A minibinder against a biotin/lipoate A/B protein ligase from Burkholderiales

The binder covered a mixed surface on this ligase: an exposed strand edge, a hydrophobic patch on a helix, and neighbouring loops, with arginines scattered among them.

Target sequence: MIAGAGVRAKTGAAVEQDWNERQLAQQVRAAVWQVWTYLEPSIVLGCSQRTMLPAAGAHRGREVLLRRSGGGAVLAGPWMLGLSVALPVGHGLWSPDVIASYRWLGELLAAVLREGGVLASALPPPQARAMAPTDGLQWACFGGLSPWEVVAGGRKIAGLAQVRSRNGVLLSAGVLLSAPDWALLCTVLGRPPAQIASLASVTTSWAEQNGDTAMAAALPQHLDAGLRAALRAGEISGG

Starting binder, 67 residues: MNEAERLLEAFREEFPDYEILEIRRAGDSGTLTLSVEDKSGDRYLAVVELEDGDITYSIPPDWDSDE

The predicted pose of the binder on its target:
Amino acid sequence: MIAGAGVRAKTGAAVEQDWNERQLAQQVRAAVWQVWTYLEPSIVLGCSQRTMLPAAGAHRGREVLLRRSGGGAVLAGPWMLGLSVALPVGHGLWSPDVIASYRWLGELLAAVLREGGVLASALPPPQARAMAPTDGLQWACFGGLSPWEVVAGGRKIAGLAQVRSRNGVLLSAGVLLSAPDWALLCTVLGRPPAQIASLASVTTSWAEQNGDTAMAAALPQHLDAGLRAALRAGEISGG
Amino acid sequence: MNEAERLLEAFREEFPDYEILEIRRAGDSGTLTLSVEDKSGDRYLAVVELEDGDITYSIPPDWDSDE
């Protein structure tokens, strides 16, 4: 059984992170999901990145959060869509193989992007390994490329993360609609200015890949529909 | 056994196909960060955390950082 959810528009990254944490606080009994849009920039650090928190006053009034999932720093904002999926153990899309569990989500994101004319693919491990990121950028989520993450035009357009426990799994993703303010990210986290251009060179977005502009406005609804279909199908196959 | 040992044993039990290469950080309050390697030789940072009596794991598909 899926419990459903939908699109939560113009929310803050803190609301998303709180929602994510609550899903695994109790046993997940049915698949739930959310698609997120963001109004204001917010920096979200991976759980291993506490030492990257800026000194008081140095964050320039920007929200900087620490999330429970691993991975590199994300600059959430109006340039991206987020999504979260919680799965019960034993759901058809749940897998004991951590890397394999990313595949369905990466492939779903790629398929939705292709519907809009963005030639996207989710990279299996050998291809992701072969496209190793430029040295010094792995601190940023979009500065690296990991298995089943999504590329278009040879550059990363969507990133993935997960948290697992005996209660289930929480998968999350971020998809770029337009170029993030890389200068803001680098400045707040004290990274070399040269990395601004480096991040731009290894990433891409819906807009840069000439995705259909009418579909861009409805992309949250397309993602919601795709998630609902995949999660419903996973109930049948696991059942 | 202490908290760190409990978290290490839990990780080994949950993810028997991963080899622990290094304890990157042992936190004071129930958090470990581990450098781990899967069967294909790919390396990841794993976080094991004790929260409200439950153990959670994050093994993102990201490369070992420049830390």

At the outset, the binder's fourth strand paired with the target backbone at R164, and the loop after it lay across target V98, Y102 and S146. All structures and binding effects described here were computed, not measured in a laboratory. Each trial mutated the binder and was compared with the incumbent, the best design up to that point.

Trial 1. F15->W enlarged a loop residue that rested against target V98 and R164. The mutation was predicted to weaken binding, and the variant could not be placed reliably on the target. The indole may have been too bulky for the space that phenylalanine filled.

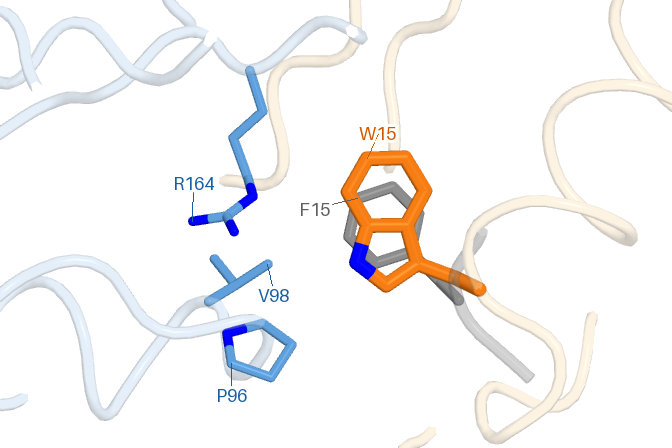
F15->W near target P96, V98 and R164, with the old side chain gray, the new one orange and target residues blue. Each close-up shows one of several predicted models, with close polar atoms joined by dashes; the description keeps to bonds found in a majority of the models.

Trial 2. E51->K, Y57->E, S58->T and D62->N were made together. E51 had formed a salt bridge with target R68, Y57 had paired with R164, S58 had hydrogen-bonded to the G70 and Q162 backbones, and D62 had grazed G71, G72 and S146. Predicted binding was reduced, with no dependable binding geometry. A lysine facing R68 could have been repulsive, but no single mutation could be blamed.

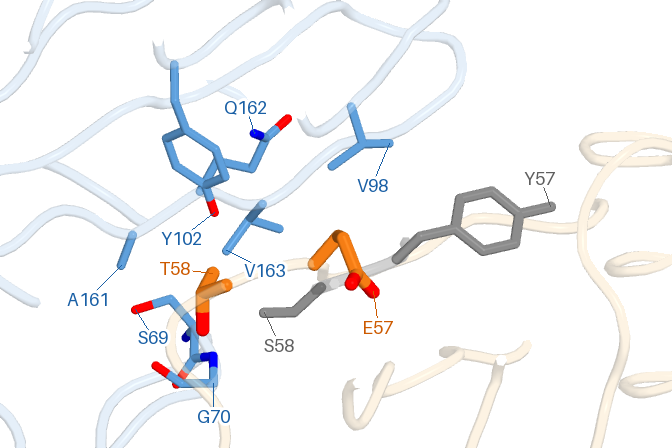
S58->T and Y57->E, overlaid on the earlier design's pose, near target G70, Y102, Q162 and V163.

Trial 3. Y44->M replaced a third-strand ring lying against target I99. Predicted binding fell, and the binder's placement became uncertain. A flexible methionine probably made a poorer cover for this hydrophobic spot than a flat, rigid ring.

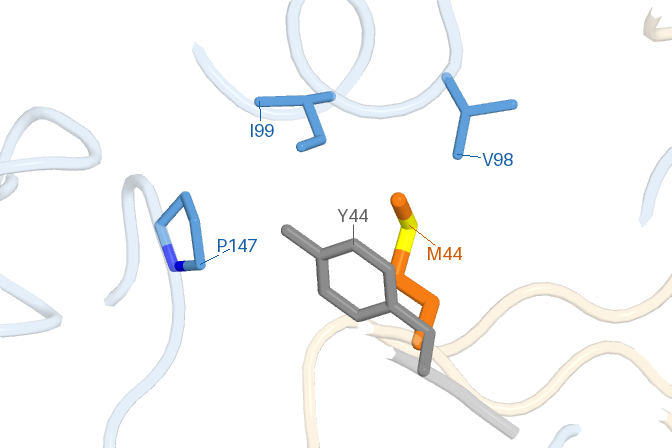
Y44->M beside target V98, I99 and P147.

Trial 4. S58->K altered, on its own, the fourth-strand serine that touched target S69 and bonded to the G70 and Q162 backbones. It was predicted to weaken binding and yielded no trustworthy model of the complex. A serine so close to the target's main chain may have occupied a space too tight for lysine.

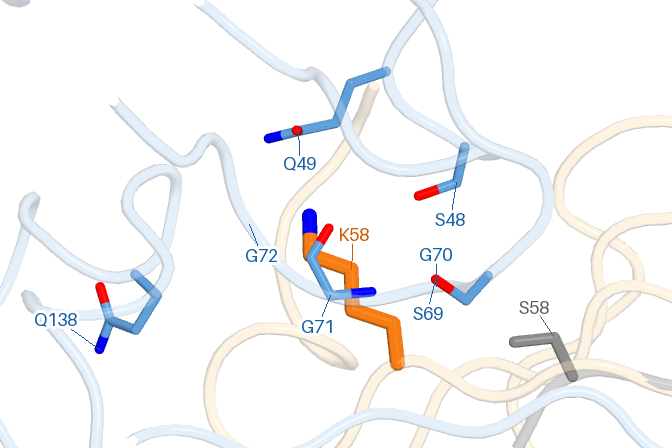
S58->K, overlaid on the earlier design's pose, near target S69, G70 and G71.

Trial 5. D54->L removed a fourth-strand aspartate that formed a salt bridge with target R166. Predicted binding was greatly improved, and the variant became the incumbent. Leucine nestled against target S165 and R166, while binder W63 gained contact with A132. An arginine offers a hydrocarbon stem as well as a charge, and covering that stem was plausibly worth more than the ion pair.

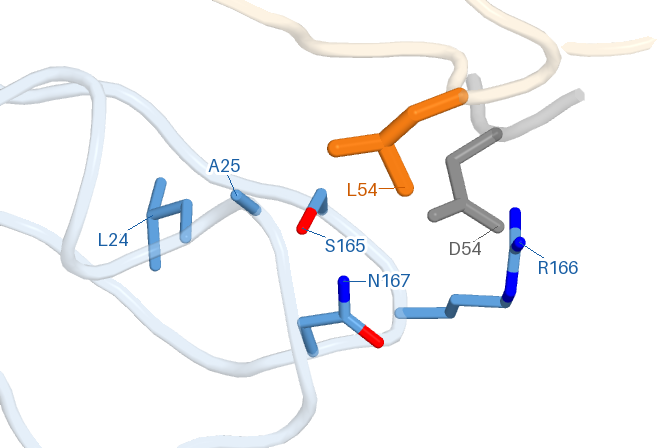
D54->L among target L24, S165, R166 and N167.

Trial 6. S58->H put a ring in place of the serine next to target S69, G70 and Q162. Predicted binding was reduced. Histidine kept the hydrogen bond to G70 and leaned on that glycine, but lost the contacts with S69 and Q162. As with lysine, the extra bulk seemed a poor fit.

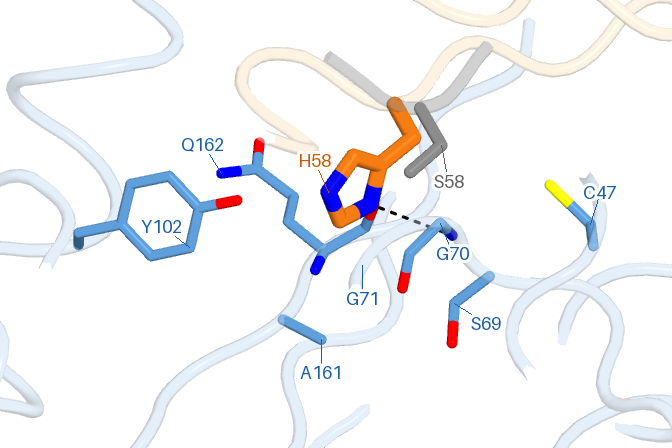
S58->H near target S69, G70 and Q162.

Trial 7. R25->K changed a first-strand residue that had no persistent contact with the target. Predicted binding was essentially unchanged, and the incumbent stayed. Lysine only brushed target S48, so exchanging positive side chains at this margin apparently mattered little.

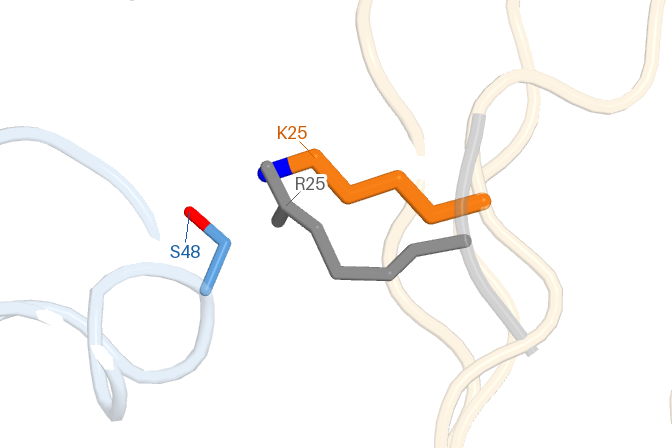
R25->K near target S48.

Trial 8. E49->L replaced a third-strand glutamate that lay along target R68 and formed a salt bridge with it. This mutation was predicted to strengthen binding and was carried forward. Leucine still pressed against R68, whose charge remained paired with binder E51. Binder Y44 gained contact with P147, while V47 and S58 settled against G70, S58 giving up its bond to Q162. The arginine was probably better served by a nonpolar neighbour and an acid than by both acids.

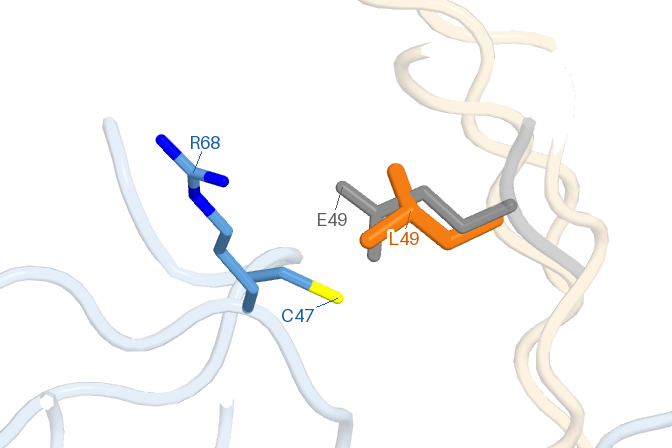
E49->L beside target C47 and R68.

Trial 9. F15->L, E51->S, I55->M and I59->Q came together. F15 and I59 had both touched target V98, the I59 backbone had bonded to Y102, E51 had paired with R68, and I55 had skimmed R164 to R166. Predicted binding dropped sharply. The binder shifted, L15 had no lasting target contact, Q59 merely grazed I99, and the salt bridge from position 51 disappeared. Losing both hydrophobic cover and charge pairing was a likely cause, though the individual contributions were not separated.

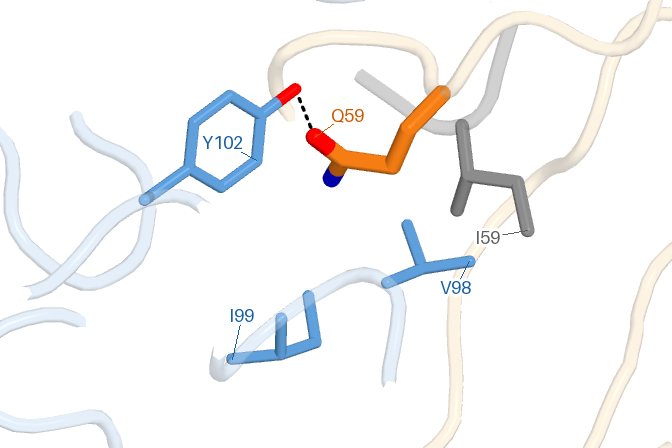
I59->Q near target V98, I99 and Y102.

Trial 10. A26->S, G53->N, S58->T and W63->K were combined. A26 had stood clear of the target, G53 had lightly touched R166, S58 had bonded to G70, and W63 had rested on R129. The set was predicted to weaken binding greatly. T58 kept the G70 bond and reached S69 and Q162, and contacts at positions 26 and 53 stayed as they were, but K63 lost hold of the target. Replacing a broad ring with a positive charge near R129 was the likeliest cause, although it was never tested alone.

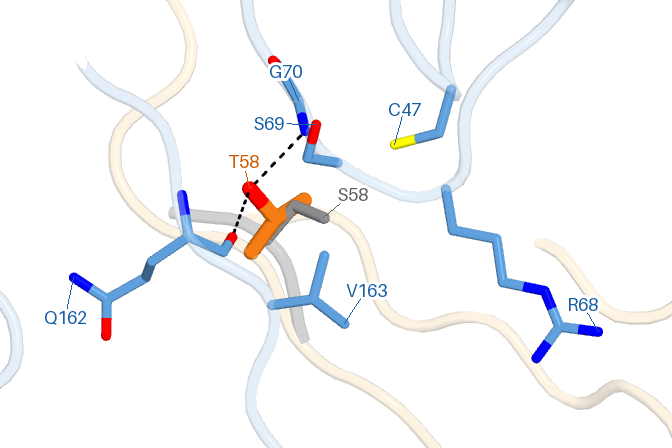
S58->T near target S69, G70 and Q162.

Trial 11. V47->D introduced an acid where a third-strand valine met target G70. Predicted binding stayed about the same, and the mutation was not kept. Aspartate touched both target C47 and G70, while binder Y44 lost contact with P147. The position apparently tolerated either a small nonpolar or a small charged side chain.

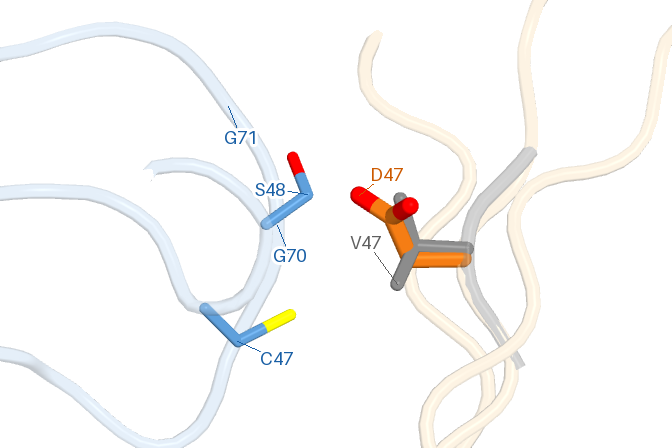
V47->D beside target C47, S48 and G70.

Trial 12. T31->L lengthened a second-strand residue that only just reached target C47. There was no appreciable change in predicted binding, so the incumbent remained. Leucine made fuller contact with target C47 and S48, and the contacts did not explain why this brought no gain.

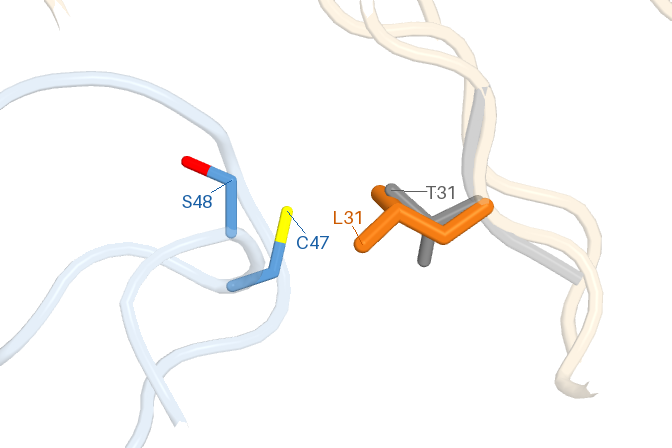
T31->L next to target C47 and S48.

Trial 13. L54->V shortened the leucine lying against target S165 and R166. Predicted binding was reduced. Valine made only glancing contacts with L24, A25, S165 and N167, and binder Y44 slipped off P147. Together with trial 5, this suggested that the site needed leucine's reach as well as its nonpolar character.

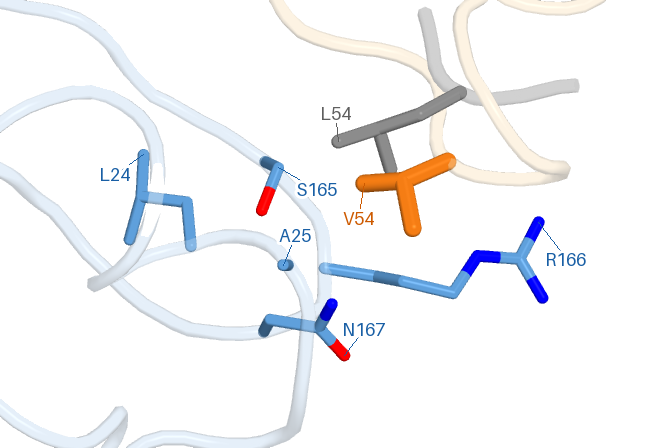
L54->V among target L24, A25, S165 and R166.

Trial 14. T31->L, S40->D, V47->D and E67->R were applied together. T31 had grazed target C47 and V47 had met G70, while loop residues S40 and E67 had no stable target contacts. The combination was predicted to strengthen binding and became the incumbent. L31 lay against target C47 and S48, D47 also touched that cysteine, and binder R25 bonded to the S48 backbone. D40 stayed out of contact, but R67 lay against target R129 and hydrogen-bonded to it through backbone, despite their like charges. Because T31->L and V47->D had each been neutral alone, the gain may have come from the new terminal contact, from S40->D, or from mutations acting jointly.

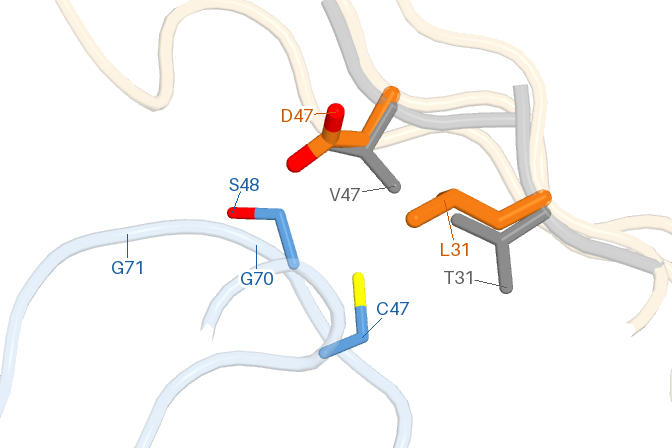
V47->D and T31->L near target C47, S48 and G70.

Trial 15. S58->R replaced the serine that bonded to the target's G70 backbone. Predicted binding was strongly reduced. Arginine bonded to the R68 backbone instead and spread over R68, S69 and V163, bringing positive charges together. Binder D52 lost a salt bridge with R68, F15 left R164, and L54 left L24. Crowding, as suspected for lysine and histidine, was probably compounded by repulsion.

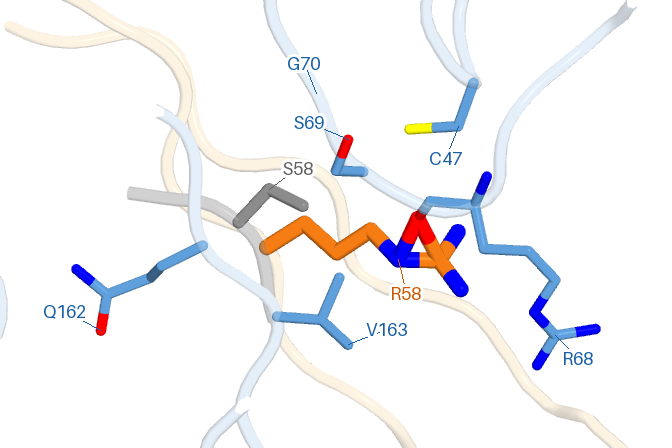
S58->R near target R68, S69, G70 and V163.

The best design overall came from trial 14. It carried T31->L, S40->D, V47->D, E49->L, D54->L and E67->R, had a confidently modelled interface, and was predicted to bind far more strongly than the starting binder.

Final binder: MNEAERLLEAFREEFPDYEILEIRRAGDSGLLTLSVEDKDGDRYLADVLLEDGLITYSIPPDWDSDR

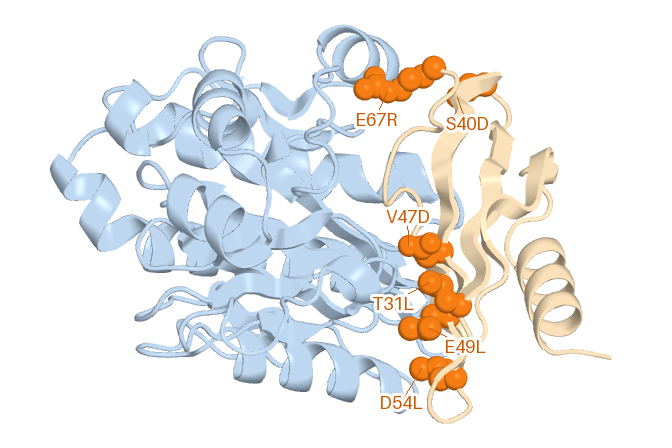
The final complex, with the target pale blue, the binder pale orange and the side chains that differ from the start as orange spheres.

For this target, the predictions favored a binder strand paired with R164 through Y57 and flanked by nonpolar side chains. Leucine suited binder position 54, against target L24, S165 and R166, and position 49, against R68, with E51 and D52 supplying the countercharge. F15 and Y44 covered target V98 and I99 better than the replacements tried. I59 near V98 and Y102, and W63 near R129 and P147, also appeared worth keeping, though they were changed only in combinations. Position 58 favored a small serine bonded to the G70 backbone, whereas positions 25, 31 and 47 were tolerant. The predictions argued against bulky or positive side chains at 58, against shortening L54, and against assuming that an acid is always the best partner for a target arginine.